The target is a PqqD family protein from *Terasakiella pusilla*, possibly shown here as a single domain.

Target sequence: MSIQESSVILRSDHVLSTEIDDEVVLMHTKNGQYYGLDAISGYIWQKLEAPILVSDLFSQLIQEYQEEEERIRLDSLRLLDKMLTSKLIEIKD

Starting antibody, each chain numbered straight through from its first residue: VH: QVQLQQPGADLVRPGVSVKLSCKASGYTITKHIMNWVKQRPGQGLEWIGMILPEFDLIRLSQKFKDKATLTVDKSSSTAYMQLSSPTSEDSAVYYCARNRGIRGGFDYWGQGTLVTVSA VL: DIVLTQSPASLTVSLGQRATISCRASKSVEGLLYQLLEWYQQKPGQPPKLLIYRAYKLASGIPARFSGSGSRTDFTLTINPVEADDVATYYCQQSSSNVYTFGGGTKLEIK

In silico complex, binder last:
């Protein structure tokens, strides 16, 4: 299953997070993997405190960052797919 | 101004556990991952393990699970690695090294402690 | 464990020339955001010094004649031009798994 702009996504219940020196640290409590998020990835994580439509998330990213719109969308989709595969986020049905 | 201070040498008797120290200054020790690395004379680098005190997170390589114990004392800003039951194969330089961020390389290293396990 | 194989084991280069050092991983070192492969320089009697992190990024104070390239399993450290101060052993490291590993090292000499 892959994330599309029509998807609604949310944080997994099995992920602990905290901030350390302006990075977001994630730890998956079931597999013990940990991750560091900065810049755009940290911003995305903050927006996932509640479920969000991916196209709305992309609109917020485009407004927040001075980068090419299509690059933001492609790079963010790739990141979200990796977060889904790593079980950091889920698709809401 | 980040510094990791290690004793230069430690002479150790076989079988007598030794506790190596790494005093951190210039940052908050509990907010960063601390790693330990072994290097035998003329050999490459071996990662022993890491500790991130903020999460009570410890990871050890399988080779060192029964050999090394990692701790941090926040009040003295000091990381420790205890080597249990030392043998001549434990004679090496042991480095402490701080992570750059959460995943990435080690941006600050101690000068290393030369551990010699006498016969 | 992810095994890192460095080649060559030793390398002799003339001053002012280009040196290239390879690191091949047994599994992809691609993390969530970055290629999690690092390069270190170590001179005798000194701790290692971080040169490159996240495969491509220069560490603080490292001259631009050092660069990194590659992705997933195949990575290269390039030194161009080689200077006398570059005589050292170079190590790659992966930080993508919970168990970090180093390559076996490459000794650089100047002829």
């Amino acid at each position: 299953m892959s994330i599309q702009e029509s998807s609604v996504i949310l944080r997994s219940d099995h992920v602990l997070s905290t901030e350390i020196d302006d990075e977001v640290v994630l730890m998956h409590t079931k597999n013990g993997q940990y991750y560091g998020l900065d810049a755009i990835s940290g911003y995305i994580w903050q927006k996932l405190e509640a479920p969000i439509l991916v196209s709305d998330l992309f609109s917020q990213l485009i407004q927040e960052y001075q980068e090419e719109e299509e690059r933001i969308r492609l790079d963010s989709l790739r990141l979200l797919d990796k977060m889904l595969t790593s079980k950091l986020i889920e698709i809401k049905d | 101004q980040v510094q990791l201070q290690q004793p230069g040498a430690d002479l150790v008797r076989p079988g007598v556990s030794v506790k190596l120290s790494c005093k951190a200054s210039g940052y908050t020790i509990t907010k960063h991952i601390m790693n330990w690395v072994k290097q035998r004379p003329g050999q490459g680098l071996e990662w022993i393990g890491m500790i991130l005190p903020e999460f009570d997170l410890i990871r050890l390589s399988q080779k060192f699970k029964d050999k090394a114990t990692l701790t941090v004392d926040k009040s003295s800003s000091t990381a420790y690695m205890q080597l249990s039951s030392p043998t001549s194969e434990d004679s090496a330089v042991y480095y402490c090294a701080r992570n750059r961020g959460i995943r990435g390389g080690f941006d600050y290293w101690g000068q290393g402690t030369l551990v010699t396990v006498s016969a | 464990d992810i095994v890192l194989t460095q080649s060559p084991a030793s390398l002799t280069v003339s001053l002012g020339q280009r040196a290239t050092i390879s690191c091949r991983a047994s599994k992809s070192v691609e993390g969530l955001l970055y290629q999690l492969l690092e390069w270190y320089q170590q001179k005798p009697g000194q701790p290692p010094k971080l040169l490159i992190y996240r495969a491509y990024k220069l560490a603080s104070g490292i001259p631009a004649r050092f660069s990194g390239s590659g992705s997933r399993t195949d990575f290269t450290l390039t030194i161009n031009p080689v200077e006398a101060d570059d005589v050292a052993t170079y190590y790659c490291q992966q930080s993508s798994s919970n168990v970090y590993t180093f390559g076996g090292g490459t000794k650089l000499e100047i002829k």

Both the structures and the verdicts on binding below are computed by a model, not measured at the bench.

## Light-chain N98D

Were the binder to carry light-chain N98D, how would it fare against the target relative to the best design so far, which is still the starting one? Likely worse, the model predicts, so the starting design stays. N98 sits in CDR-L3, where its side chain hydrogen-bonds to the backbone of the target's G32 and rests against Q33 and Y34. D98 merely grazes all three. The replacement is similar in size but brings a negative charge, which probably suits this uncharged patch less well than a neutral amide.

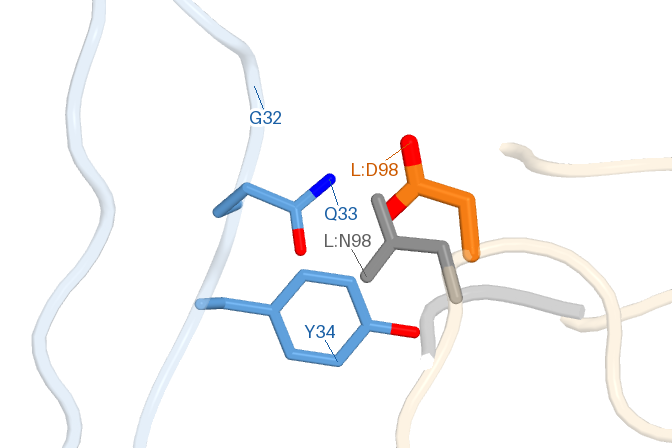
Light-chain N98D beside the target's G32, Q33 and Y34, with the old side chain in gray, the new one in orange and the target's residues in blue. Only one of the repeated predictions is pictured each time, with dashes for its possible hydrogen bonds; some don't hold up in repeat predictions, and the text doesn't count them.

## Light-chain Y100F

Would a design with light-chain Y100F be preferred over the best design so far? No; the model expects it to bind far worse, and it is dropped. Y100, also in CDR-L3, hydrogen-bonds to the target's Y34. Phenylalanine keeps the ring but lacks the hydroxyl, so it cannot make that bond. The new complex is not predicted confidently enough to read its contacts, but the missing hydroxyl is the only chemical difference and is probably what hurts.

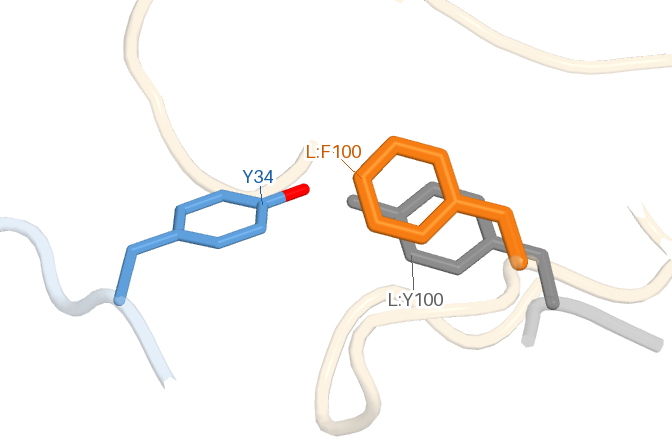
Light-chain Y100F beside the target's Y34.

## Heavy-chain I102A

Does heavy-chain I102A strengthen, weaken or preserve binding? It strengthens it, by the model's estimate, and becomes the best design so far. I102 lies in CDR-H3 against the target's E23, V25, Y34 and G36. A102 touches only V25 and G36, but its backbone now hydrogen-bonds to E23. Nearby, heavy-chain I33 gains contact with I20 and M50 with Y34, while H32 gives up its hydrogen bond to D21 and leans on I20. Perhaps the smaller side chain lets the loop settle closer to the target.

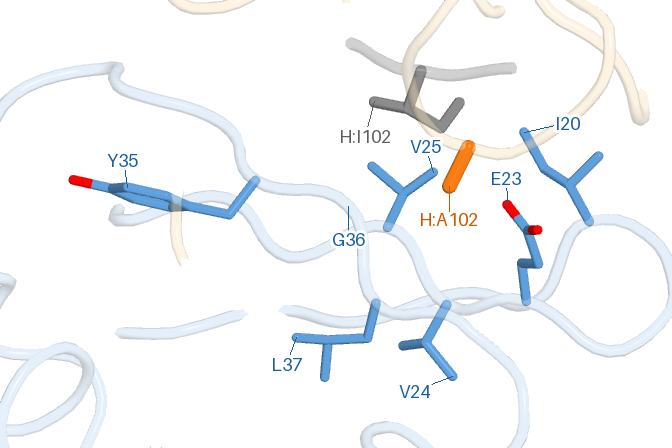
Heavy-chain I102A among the target's E23, V25, G36 and neighboring residues.

## Light-chain R54Q

Is light-chain R54Q harmful or helpful to the complex? Neither; it is predicted to be roughly neutral, and the best design so far stands. R54, in CDR-L2, forms a salt bridge with the target's E23 in that design. Q54 has no charge and makes no steady contact. Meanwhile, heavy-chain H32 regains its hydrogen bond to D21, which may offset the loss.

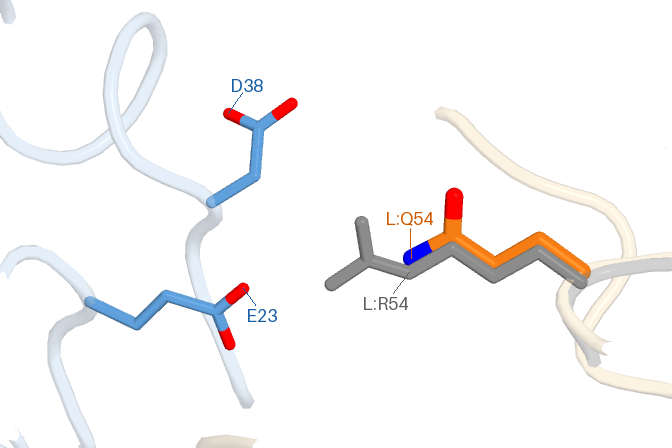
Light-chain R54Q beside the target's E23 and D38.

## Heavy-chain E54D/G101A

Were the binder to carry heavy-chain E54D/G101A, how would it compare with the best design so far? Likely on par, the model predicts, so the pair is not carried forward. E54, in CDR-H2, only brushes the target's T18, and the shorter D54 does not hold even that. In CDR-H3, G101 lies at the edge of I20 and E23; A101 settles against E23, while neighboring A102 loses V25. These small gains and losses may cancel out, but the two replacements cannot be judged separately.

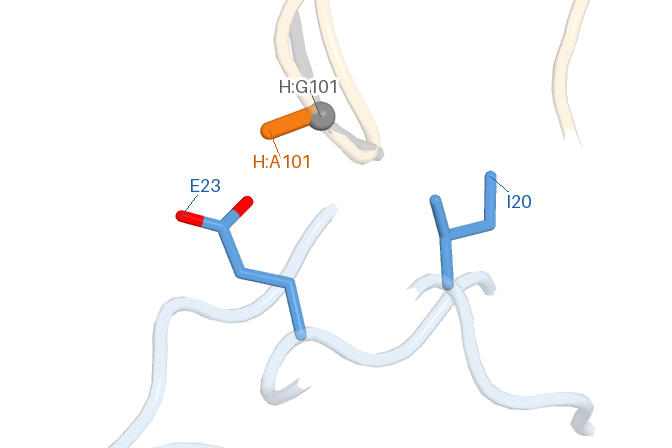
Heavy-chain G101A, one of the two replacements, beside the target's I20 and E23.

## Heavy-chain A102E

Would a design with heavy-chain A102E be preferred for engaging the target? No; the best design so far is predicted to bind far better and remains in place. E102 keeps the backbone hydrogen bond to the target's E23 and the contacts with V25 and G36, and its side chain even adds a hydrogen bond to the backbone of G36. But it also sets one negative charge close to another, at E23. That repulsion probably outweighs the added contacts.

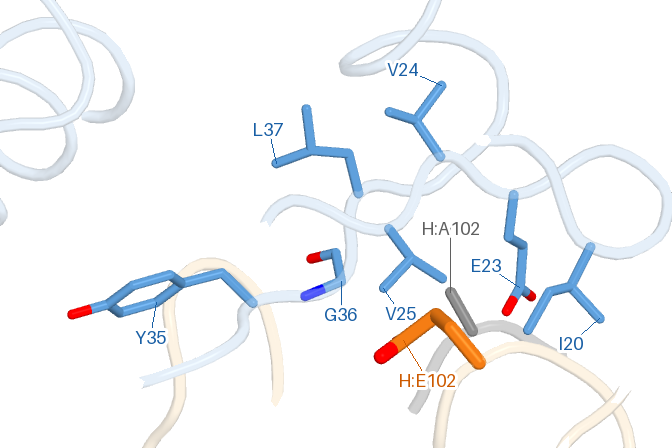
Heavy-chain A102E among the target's E23, V25, G36 and neighboring residues.

## Light-chain Y34M

What is the best estimate for light-chain Y34M: stronger, weaker or preserved binding? Preserved, according to the model, and the best design so far is unchanged. Y34, in CDR-L1, hydrogen-bonds to the target's D38 and lies against it. M34 has no hydroxyl and only skims G36 and D38. Elsewhere in the loop, light-chain E30 gains a salt bridge with R78, and L33 picks up R78 and K82. Those gains may make up for the lost bond.

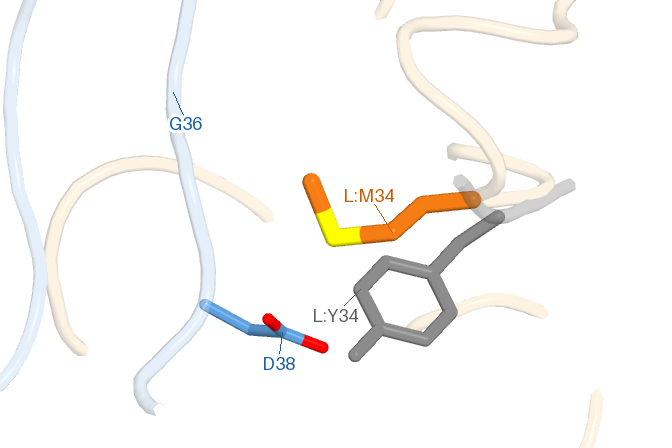
Light-chain Y34M beside the target's G36 and D38.

## Heavy-chain L57I/A102V

Is heavy-chain L57I/A102V harmful or helpful? Harmful, in the model's prediction, so neither replacement is kept. In CDR-H2, L57 rests on the target's Y34, whereas I57 just reaches M27. In CDR-H3, V102 keeps the backbone hydrogen bond to E23 and gains contact with I20 and Y34. Around them, heavy-chain L52 loses V25 and light-chain N98 loses a hydrogen bond to Y34's backbone. The extra bulk at 102 may disturb the fit, but the pair leaves the blame undivided.

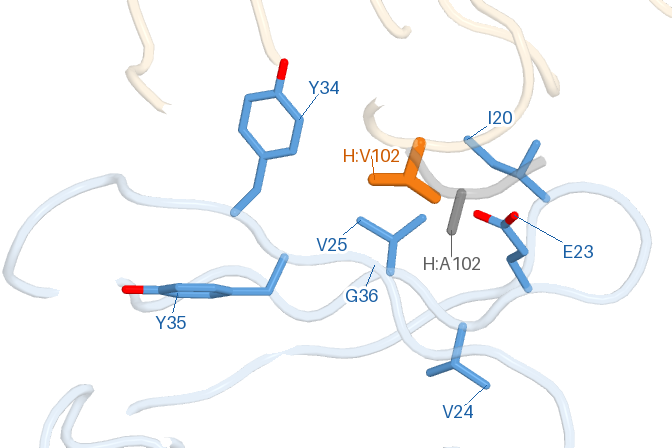
Heavy-chain A102V, one of the two replacements, among the target's I20, E23, V25, Y34 and G36.

## Heavy-chain I33L/A102N

Were the binder to carry heavy-chain I33L/A102N, how would it fare? Likely far worse than the best design so far, by this prediction, and that design is retained. I33, in CDR-H1, sits against the target's I20; L33 turns to Y34 instead. N102 keeps the backbone bond to E23, and its side chain adds hydrogen bonds to the backbones of V24 and L37. Heavy-chain L52 loses V25, and light-chain L32 loses Y35. The contacts alone do not account for so large a drop, and the two replacements are not separated.

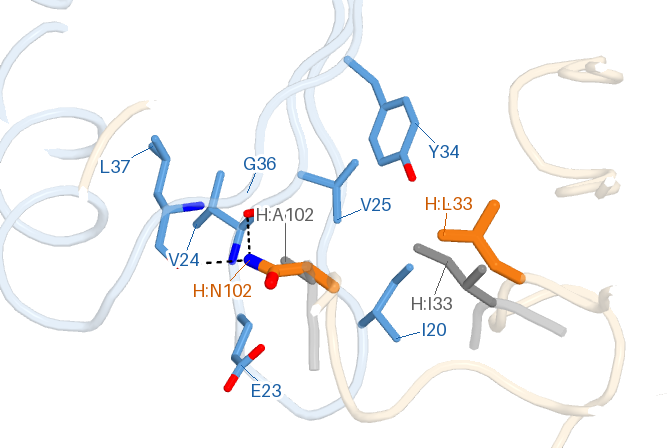
Heavy-chain A102N and I33L among the target's I20, E23, V24, Y34 and L37.

## Heavy-chain L57N

Would a design with heavy-chain L57N be preferred over the best design so far? No; neither is predicted to bind better, and the leucine stays. N57 still lies against the target's Y34, adds M27 and hydrogen-bonds to Y34. Heavy-chain I33 and L52 also shift onto Y34, giving up I20 and V25. The new polar contact probably compensates for the greasy surface lost.

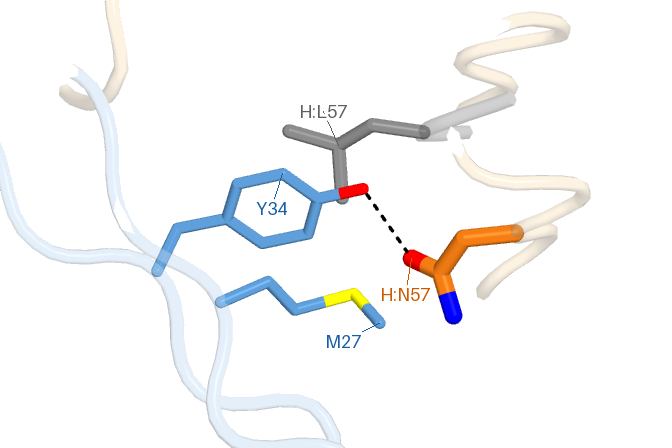
Heavy-chain L57N beside the target's M27 and Y34.

## Light-chain L32Y

Does light-chain L32Y strengthen, weaken or preserve binding? It weakens it, the model estimates, and the best design so far holds. L32, in CDR-L1, nestles against the target's Y35, K82 and L88. Y32 moves to a different patch, around I40, S41, I44, D75, S76 and L79, with a hydrogen bond to S76. Heavy-chain R103 loses its contacts with Y34. The larger, more polar side chain may be displacing the binder from a better fit.

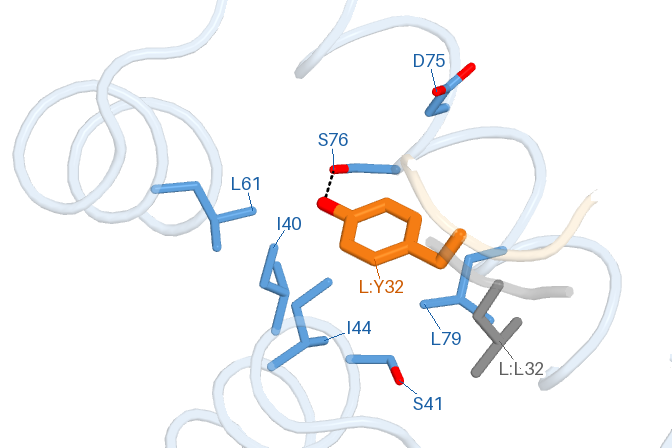
Light-chain L32Y near the target's I40, S41, I44, D75, S76 and L79, with the old binder laid onto the new pose.

## Heavy-chain H32Y/light-chain G31H

Is the pair heavy-chain H32Y/light-chain G31H harmful or helpful? Helpful, the model predicts, and it becomes the best design so far. In CDR-H1, H32 touches the target's I20; Y32 keeps that contact and adds packing and a hydrogen bond to D21. In CDR-L1, G31 barely meets K82, while H31 lies against Y35. Light-chain N98 does lose contacts with Q33 and Y34. Two aromatic side chains probably add useful surface, though nothing shows which matters more.

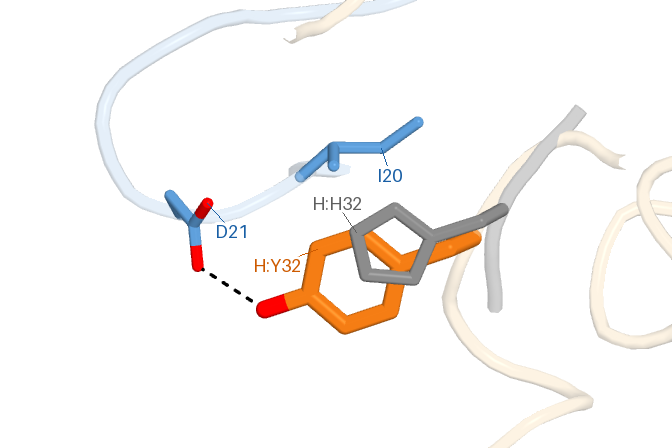
Heavy-chain H32Y, one of the two replacements, beside the target's I20 and D21.

## Heavy-chain L52A

Were the binder to carry heavy-chain L52A, how would it fare? Likely on par with the best design so far, by the model's reckoning, so the leucine stays. L52, in CDR-H2, rests on the target's V25; A52 makes no steady contact. Heavy-chain I33 also loses I20 and Y34, while E54 gains a hydrogen bond to T18. That bond may offset some of the loss, but the contacts do not fully explain the even result.

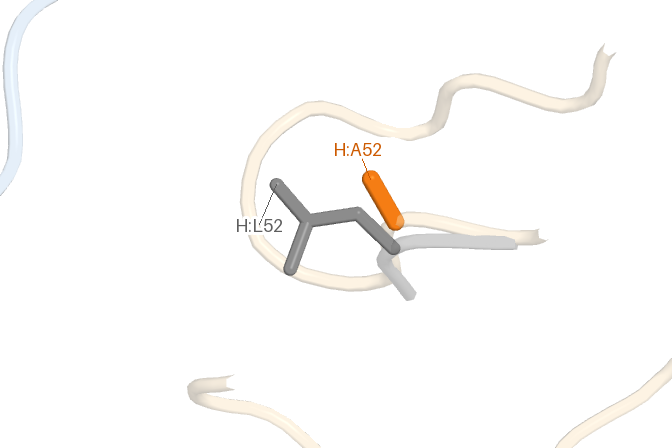
Heavy-chain L52A, with the old binder laid onto the new pose and no target residue close enough to be drawn.

## Heavy-chain L57Q

Would a design with heavy-chain L57Q be preferred? No; neither it nor the best design so far is predicted to bind better, and nothing changes. L57 lies on the target's Y34, while Q57 lies on M27. Heavy-chain E54 gains contact with T18. As with asparagine, an uncharged polar side chain seems to be tolerated here.

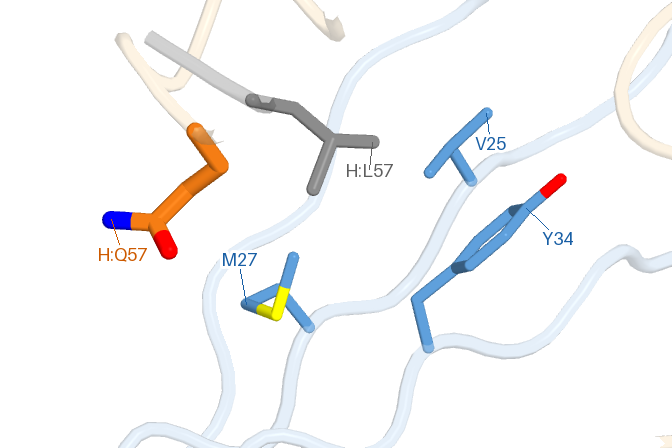
Heavy-chain L57Q beside the target's V25, M27 and Y34.

## Heavy-chain L52Y

Does heavy-chain L52Y strengthen, weaken or preserve binding? It preserves it, in the model's estimate, and the best design so far is kept. Y52 holds the target's V25 and adds T18 and I20, but A102 loses its backbone hydrogen bond to Y34. With a smaller and a larger side chain both coming out even, this position probably has little influence.

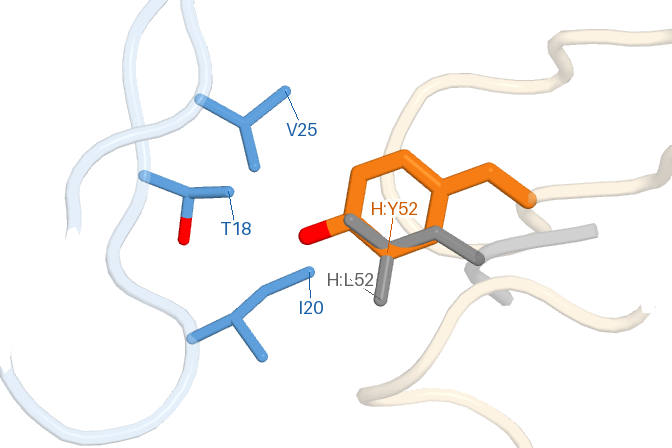
Heavy-chain L52Y beside the target's T18, I20 and V25.

## Light-chain L33I

Is light-chain L33I harmful or helpful? Helpful, according to the prediction, and it becomes the best design so far. In CDR-L1, L33 packs against the target's R78, L79 and K82; I33 keeps the first two and loses K82. Heavy-chain E54 gains a hydrogen bond to T18. The two side chains are equally large and greasy, so any benefit may lie in their shape; the contacts do not settle it.

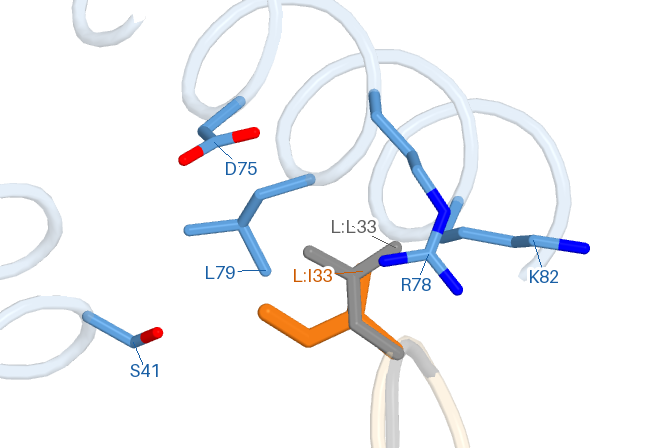
Light-chain L33I near the target's S41, D75, R78, L79 and K82.

## Heavy-chain K31N

Were the binder to carry heavy-chain K31N, how would it compare? Likely on par with the best design so far, the model predicts, so K31 remains. In CDR-H1, lysine and asparagine alike only brush the target's I20. Dropping the positive charge probably matters little where the side chain has so little to do.

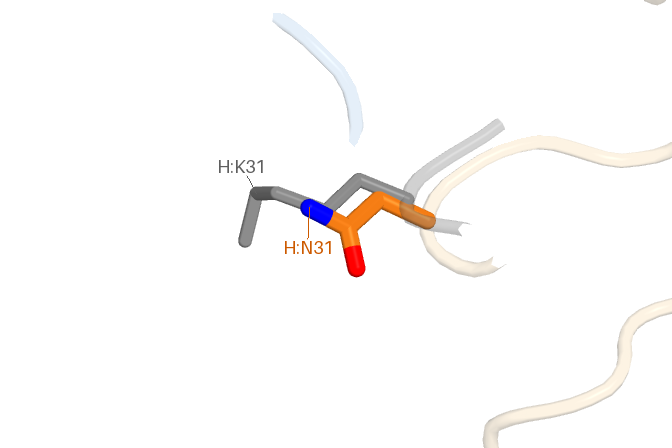
Heavy-chain K31N, with no target residue close enough to be drawn.

## What this target wants from a binder

The overall best design carries heavy-chain I102A and H32Y with light-chain G31H and L33I, and is predicted to bind far better than the start.

Final antibody: VH: QVQLQQPGADLVRPGVSVKLSCKASGYTITKYIMNWVKQRPGQGLEWIGMILPEFDLIRLSQKFKDKATLTVDKSSSTAYMQLSSPTSEDSAVYYCARNRGARGGFDYWGQGTLVTVSA VL: DIVLTQSPASLTVSLGQRATISCRASKSVEHLIYQLLEWYQQKPGQPPKLLIYRAYKLASGIPARFSGSGSRTDFTLTINPVEADDVATYYCQQSSSNVYTFGGGTKLEIK

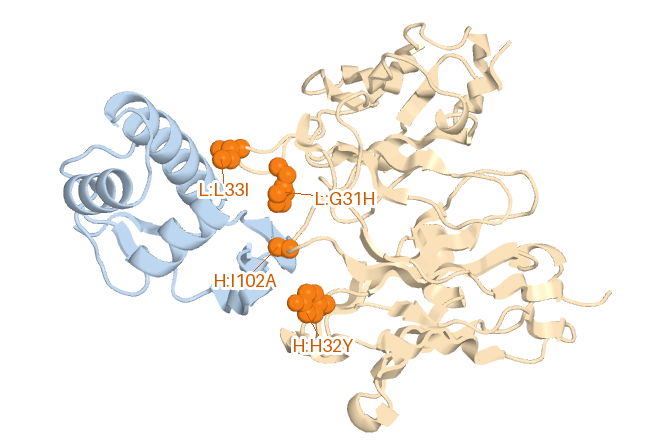
The whole final complex, with the target in pale blue, the binder in pale orange and the side chains that differ from the start as orange spheres.

The predictions favor a small side chain at heavy-chain 102, against the target's E23, V25 and G36. Alanine beats isoleucine there, and glutamate, with its charge near E23, is the one to avoid. Valine and asparagine also fare worse, but only alongside other replacements.

Light-chain Y100 should keep its hydroxyl for the target's Y34, and N98 should stay uncharged. In CDR-L1, a greasy side chain suits position 32 better than tyrosine, and isoleucine is favored at 33, facing R78 and L79. Aromatic residues at heavy-chain 32, by I20 and D21, and light-chain 31, by Y35, look promising, though they were only tried together.

Other positions are more forgiving. Heavy-chain 52 accepts alanine or tyrosine, 57 accepts asparagine or glutamine, and light-chain 34 and 54 tolerate losing a hydrogen bond or a salt bridge. A contact that looks important is therefore not always one the predicted binding depends on.